Q: How can a binder cover a surface that mixes exposed nonpolar side chains, charged groups and backbone in need of hydrogen bonds? That is the problem facing a nanobody against this DUF4440 domain-containing protein from Microbacterium.

Target: MTNSEGRWTDEDTARAVFEALPEDHPCRAVRQFSNSILAEEDATALAELVTPEVLDDWGDFSSARRYFFDQAFSISTRSLRHREATDVAYVKLVPDDGIYLSEKPRQDMIGWVTLVWRPELGGWKLHCIGQPAPPHLLPRTAVAGEVPMGDNDEEVTLEQA

Starting nanobody: QVQLVESGGGLAKPGGSLRLSCVATGTDFYLSYMGWYRQAPGKDRELVAEIDFEGDANYADSVKGRFTISRDDAKNAVYLQMSDLKSEDTAVYYCNIGAGNYKGIFPPAENYWGQGTRVTVSS

Predicted starting complex, target first:
Amino acid sequence: MTNSEGRWTDEDTARAVFEALPEDHPCRAVRQFSNSILAEEDATALAELVTPEVLDDWGDFSSARRYFFDQAFSISTRSLRHREATDVAYVKLVPDDGIYLSEKPRQDMIGWVTLVWRPELGGWKLHCIGQPAPPHLLPRTAVAGEVPMGDNDEEVTLEQA
Amino acid sequence: QVQLVESGGGLAKPGGSLRLSCVATGTDFYLSYMGWYRQAPGKDRELVAEIDFEGDANYADSVKGRFTISRDDAKNAVYLQMSDLKSEDTAVYYCNIGAGNYKGIFPPAENYWGQGTRVTVSS
Repeated sequence: MTNSEGRWTDEDTARAVFEALPEDHPCRAVRQFSNSILAEEDATALAELVTPEVLDDWGDFSSARRYFFDQAFSISTRSLRHREATDVAYVKLVPDDGIYLSEKPRQDMIGWVTLVWRPELGGWKLHCIGQPAPPHLLPRTAVAGEVPMGDNDEEVTLEQA
Repeated sequence: QVQLVESGGGLAKPGGSLRLSCVATGTDFYLSYMGWYRQAPGKDRELVAEIDFEGDANYADSVKGRFTISRDDAKNAVYLQMSDLKSEDTAVYYCNIGAGNYKGIFPPAENYWGQGTRVTVSS
């Protein structure tokens, strides 16, 4: 049970945690993308989950499939929000490869998902995975201040002096 | 255009301390991964420490517990506090900032490097 508990218990636990998030929470959008990749949905289905302005940069999604299939991930259940652009969210992806002894994960193993709230497209859309994108480079259509923040949202914290 | 200026290098004795600074202009600094690398004579450049926009840091095993990376986004600066210096820490230290094109998945990043600051640890 101990060594197999993580796989079975993790999926049941993950589903319950994400289903408790608000329906339009950015972490749910990331989980939907991950689930679509793992269910091997076609590129047309995946294209609906990303910002259309950079669809060509996602290509045929083969790099995304390789990234998600080659590793197990922990998807954060908390989003980071930019205080001056609440229509932008950042969600951390951390490979679950068992090297989290007593230290923080290696930075070269962490992906940040940048999402944009696109109400005209039905919700949060993934823009990129990698380094978090600054808001002025994003295809934003929402009116500032009309995207609420809740219990699972934190402002982006700049390094404290 | 992106410019990085390192400072703070110099001569130290074993067990001593130095503080390196890197000031950046011309980029969206507060969302960037920033790092310190070093290159000893005849060796490849190696990562020493890196810090993300949350302030989470990683270190090479050889410096863990002795070096501390930090950032000050208001000053567009990243620092490396070096303590308990050893002769094997002798190298040119380079500041690095990666600025990606922020599209798709793990897009190629353009890496910016400073000119380097020399650290020499000798008795």

A: It has to fit the surface closely while giving buried polar groups a partner. Every structure and binding effect here is computed from a structure prediction, not measured. Numbering runs sequentially along each chain, with no antibody scheme.

Q: What do N58->D in CDR2 and K103->R in CDR3 do?

A: Predicted binding stays about level. Arginine adds a salt bridge to target D57 and a hydrogen bond to the E53 backbone, while aspartate loses asparagine's bond to the target P105 backbone. These may cancel, and the start remains the working design.

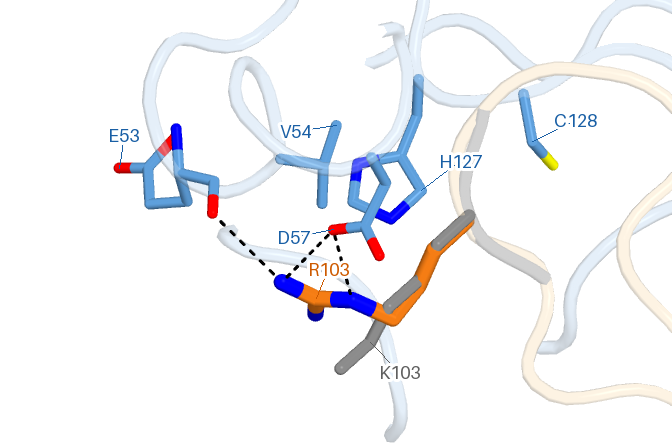
K103->R, with the old side chain gray, the new one orange, and target residues including E53, V54 and D57 blue. Throughout, dashed lines are the polar contacts of just the one model drawn; the discussion ignores those that don't recur across predictions.

Q: What about N58->G with Y102->F in CDR3?

A: This candidate is computed to be roughly neutral and is not kept. The pose shifts and glycine gives up the bond to target P105. Phenylalanine retains tyrosine's contacts with target Q131 through P134 and L137, suggesting the hydroxyl is dispensable.

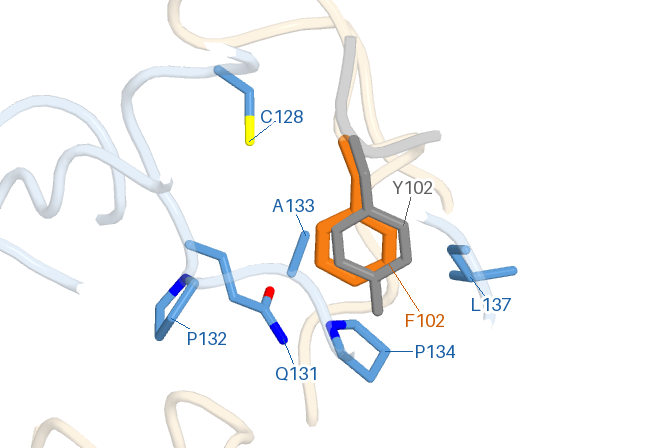
Y102->F beside target Q131 through P134 and L137.

Q: And Y102->I with K103->G?

A: That is a poorer predicted binder. It removes the ring lying against target P134 and the side chain touching V54 and D57, but its placement is too uncertain to show which matters.

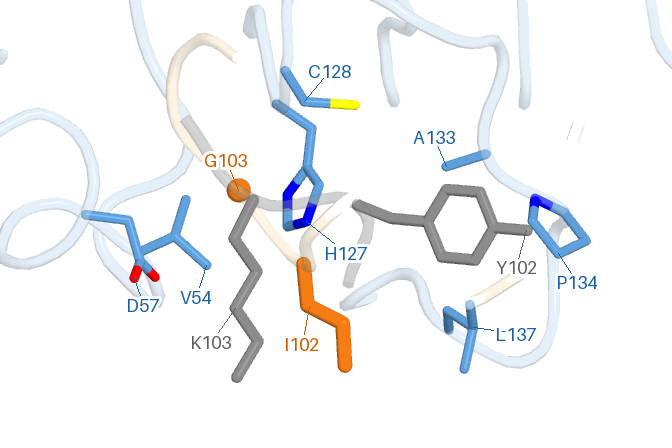
Y102->I and K103->G near target V54, D57, P134 and L137.

Q: How do G98->H and F106->W in CDR3 fare?

A: They are computed to be favorable and enter the working design. Tryptophan keeps phenylalanine's contacts with target Y67 and I129, extends to W58, S63 and A64, and hydrogen-bonds to S63. A larger ring with an NH donor plausibly suits this mostly nonpolar patch. Histidine, like glycine, only grazes target Q131, though neither change is tested alone.

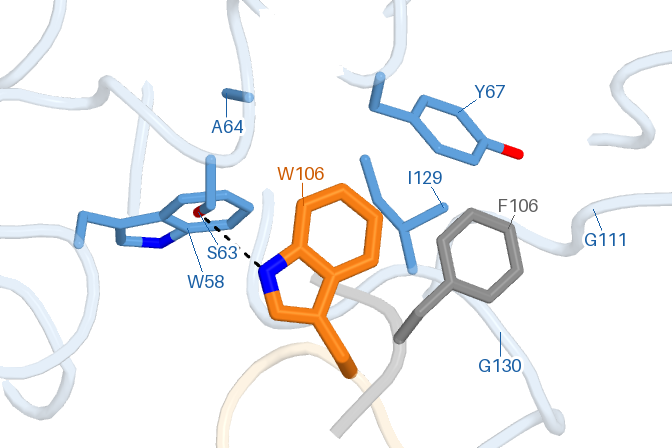
F106->W among target W58, S63, A64, Y67 and I129.

Q: What follows from L31->I in CDR1 with N58->S?

A: The result is a far poorer predicted binder, with no reliable placement. In the working design, binder L31 rests against target Y90, P132 and P134, while binder N58 hardly makes contact. Isoleucine branches closer to the backbone and may fit leucine's spot badly.

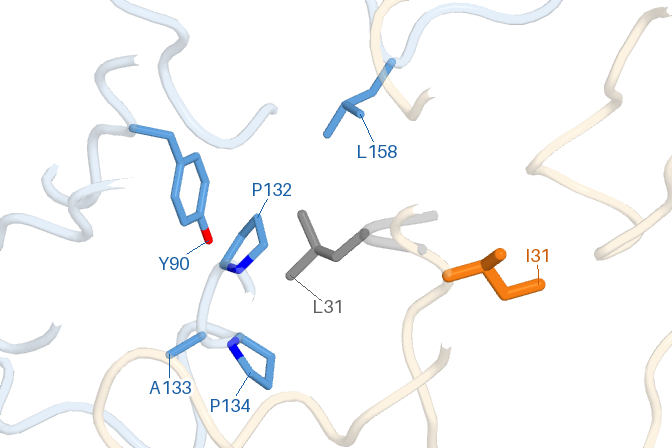
L31->I overlaid on the earlier pose, near target Y90, P132 and P134.

Q: And L31->I paired with Y102->F?

A: This is computed to be strongly unfavorable, again with no trustworthy pose. Binder Y102 touches target A133 and L137, and phenylalanine is tolerated there in an earlier candidate, so suspicion falls on the shared isoleucine.

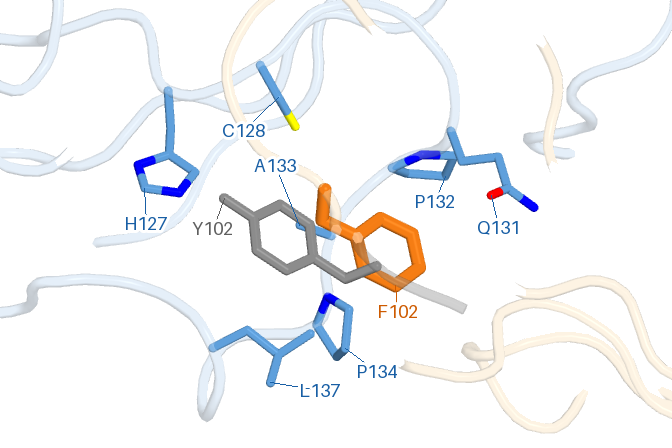
Y102->F alongside target A133, P134 and L137.

Q: What about Y30->M in CDR1 and E54->D in CDR2?

A: Computed binding is essentially unchanged, so the working design stands. Methionine preserves contact with target H82 and adds R83. Aspartate, though shorter, still reaches target L80 and W112 and pairs with K92.

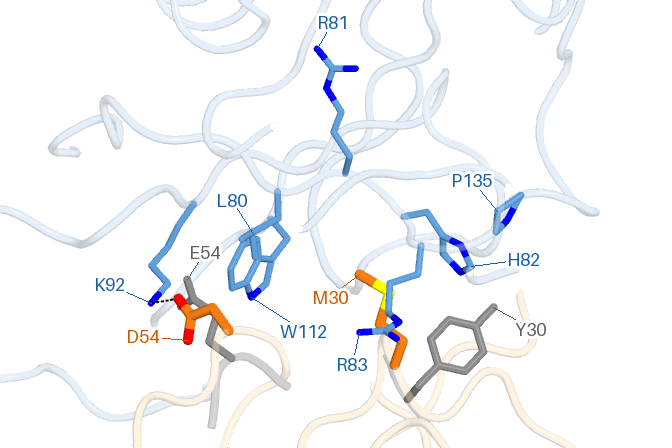
E54->D and Y30->M with target L80, H82, R83, K92 and W112.

Q: What do Y102->V and P107->L in CDR3 give?

A: They give a poorer predicted binder in a shifted pose. Valine touches target L137 but loses A133. Binder P107 lies against target C128, I129 and Q131; leucine packs against only Q131, and its backbone bond moves from Q131 to I129. Proline's rigidity may help align the loop.

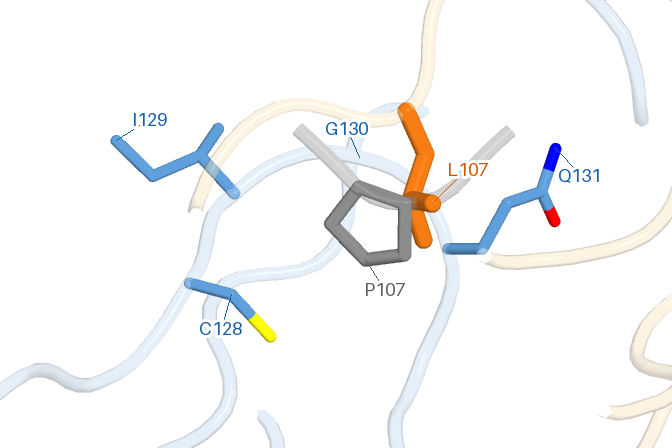
P107->L along target C128 through Q131.

Q: How about E54->D with Y102->P?

A: This candidate is a better predicted binder and becomes the working design. Aspartate keeps glutamate's contacts, while proline adds target Q131 and P134 to A133 and L137. CDR1 also gains contacts at the target's C-terminus while losing others. Since E54->D appears earlier in a neutral pair, proline is the likelier contributor, perhaps by stiffening the loop.

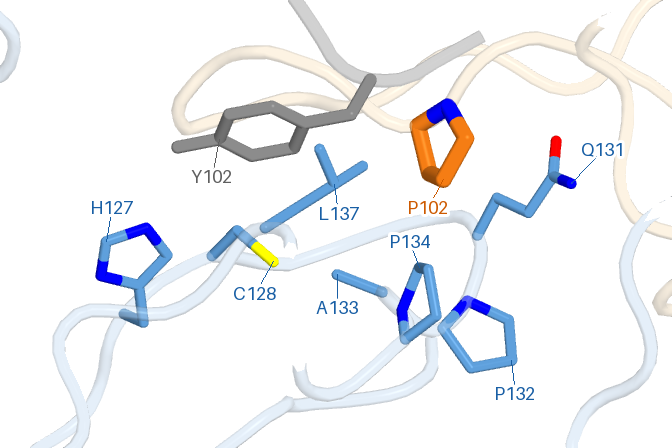
Y102->P beside target Q131, A133, P134 and L137.

Q: What happens with P102->Y and P108->Q in CDR3?

A: The pair is computed to be unfavorable. Tyrosine lacks proline's contact with target Q131, the pose moves, and CDR1 loses bonds to target Q160 and A161. Binder position 108 only brushes the target either way, so any effect there may come through loop shape.

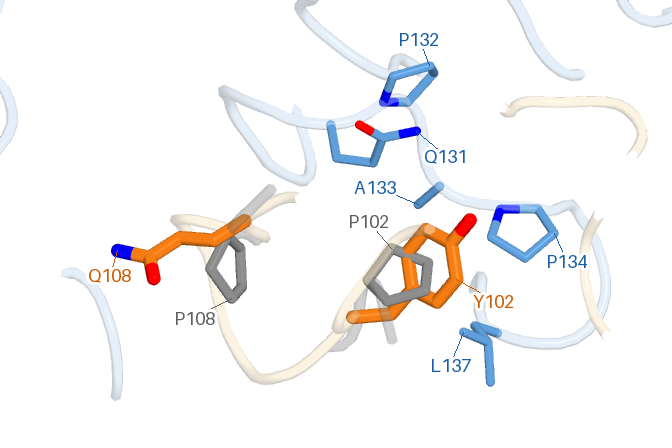
P102->Y and P108->Q near target Q131 through P134 and L137.

Q: And Y30->E with A109->L in CDR3?

A: Together they make a poorer predicted binder. Binder Y30 spreads across target P134, H136 and L158 through Q160, whereas glutamate bonds to H82 and forms a salt bridge with R83. That may not repay the lost ring packing. Leucine touches target Q131, as alanine does.

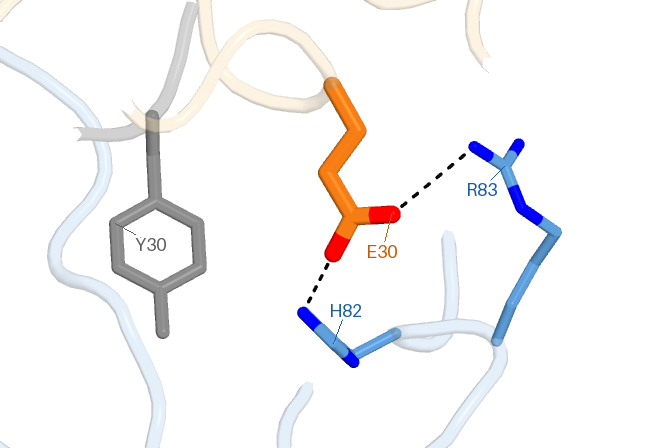
Y30->E near target H82 and R83, with the old binder overlaid on the new pose.

Q: What do F53->M in CDR2 and I105->V in CDR3 do?

A: They are computed to be favorable, and both join the working design. Methionine keeps target L80, Y90, W112, P132 and L158, losing only V156. Valine retains target V54, D57, W58 and the backbone bond to I129. CDR1 regains contacts with target H82 and Y90 while releasing A161. The contacts do not clearly explain the gain.

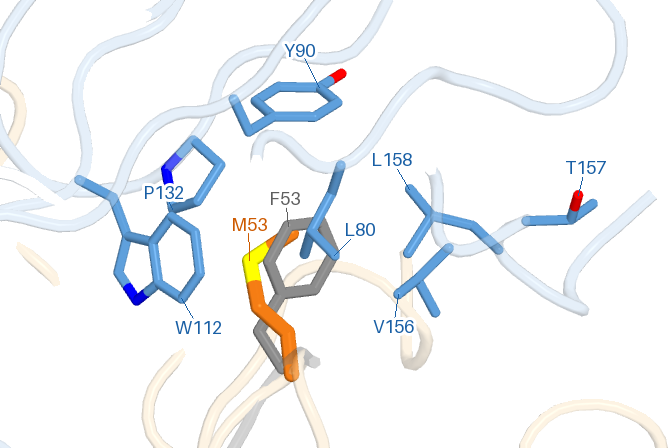
F53->M among target L80, Y90, W112, P132 and L158.

Q: What about E50->Y and D52->N in CDR2?

A: This is a much poorer predicted binder, and the pose shifts. Binder E50 pairs with target R106 and bonds to the Q107 backbone, while binder D52 bonds to target W112. Tyrosine instead meets target E159, and asparagine finds no stable partner. Losing that polar network is the likely cost.

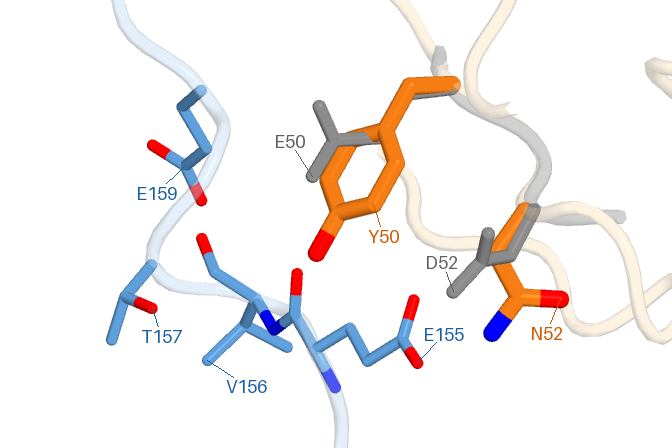
E50->Y and D52->N near target E155 and E159, with the old binder overlaid on the new pose.

Q: And Y30->S with G100->N in CDR3?

A: They are computed to be highly unfavorable, leaving the pose uncertain. Serine removes a ring that contacts target H82, L158 and Q160. Binder G100 scarcely meets the target, but may allow a tight turn that a side chain disturbs.

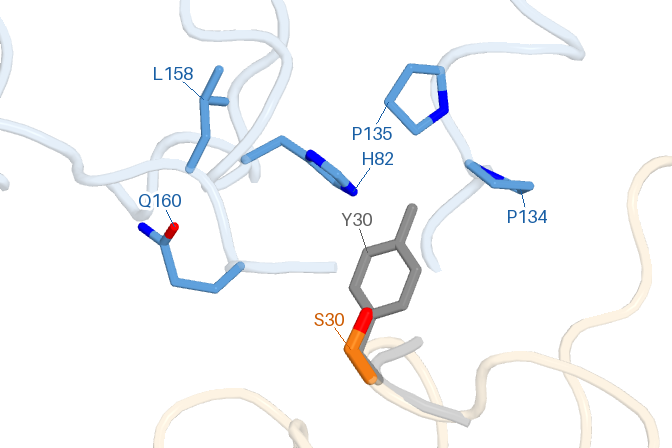
Y30->S near target H82, L158 and Q160.

Q: How do L31->W and A109->N fare?

A: The candidate is a far poorer predicted binder. Tryptophan loses leucine's contacts with target Y90, P132 and P134 and merely skims L158, suggesting it is too bulky. Asparagine also loosens alanine's contact with target Q131.

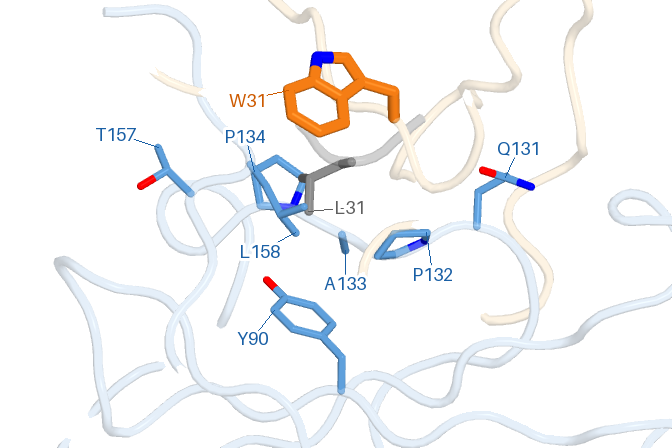
L31->W with target Y90, P132, P134 and L158.

Q: What about D52->R with V105->R?

A: These are computed to be strongly unfavorable, with no dependable pose to inspect. One reverses a charge beside target W112, and the other puts a long cation where valine fits against target V54, D57 and W58. Either could disrupt the fit.

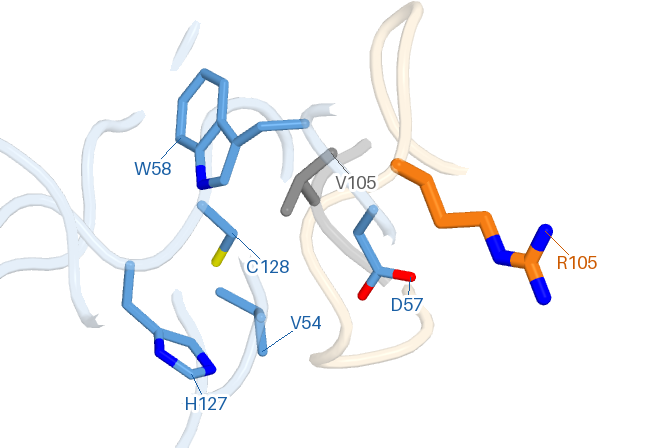
V105->R near target V54, D57 and W58.

Q: Which design comes out best overall?

A: The one carrying F53->M, E54->D, G98->H, Y102->P, I105->V and F106->W. It is a far better predicted binder than the start, with a confidently modelled interface.

Final design: QVQLVESGGGLAKPGGSLRLSCVATGTDFYLSYMGWYRQAPGKDRELVAEIDMDGDANYADSVKGRFTISRDDAKNAVYLQMSDLKSEDTAVYYCNIHAGNPKGVWPPAENYWGQGTRVTVSS

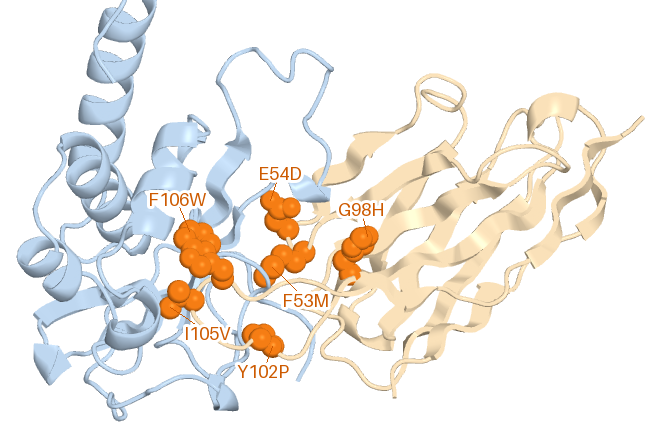
The final complex, with the target pale blue, the binder pale orange and the changed side chains as orange spheres.

Q: So what does this target want from a binder?

A: In CDR3, the predictions favor tryptophan at 106 against target W58, S63 and Y67, compact valine at 105, and prolines at 102 and 107, with backbone bonds to target I129 and Q131. In CDR2, they favor a flexible nonpolar residue at 53 amid acids: binder E50 for target R106, binder D52 for target W112, and binder D54 and D56 for target K92 and K104. In CDR1, they favor leucine at 31 and a sizeable residue at 30, such as tyrosine or methionine.

They disfavor candidates with isoleucine or tryptophan at binder position 31, small or acidic residues at 30, replacement of the acids at 50 and 52, arginine at 105, or loss of the CDR3 prolines. Because changes come in pairs, each single-position preference remains an inference.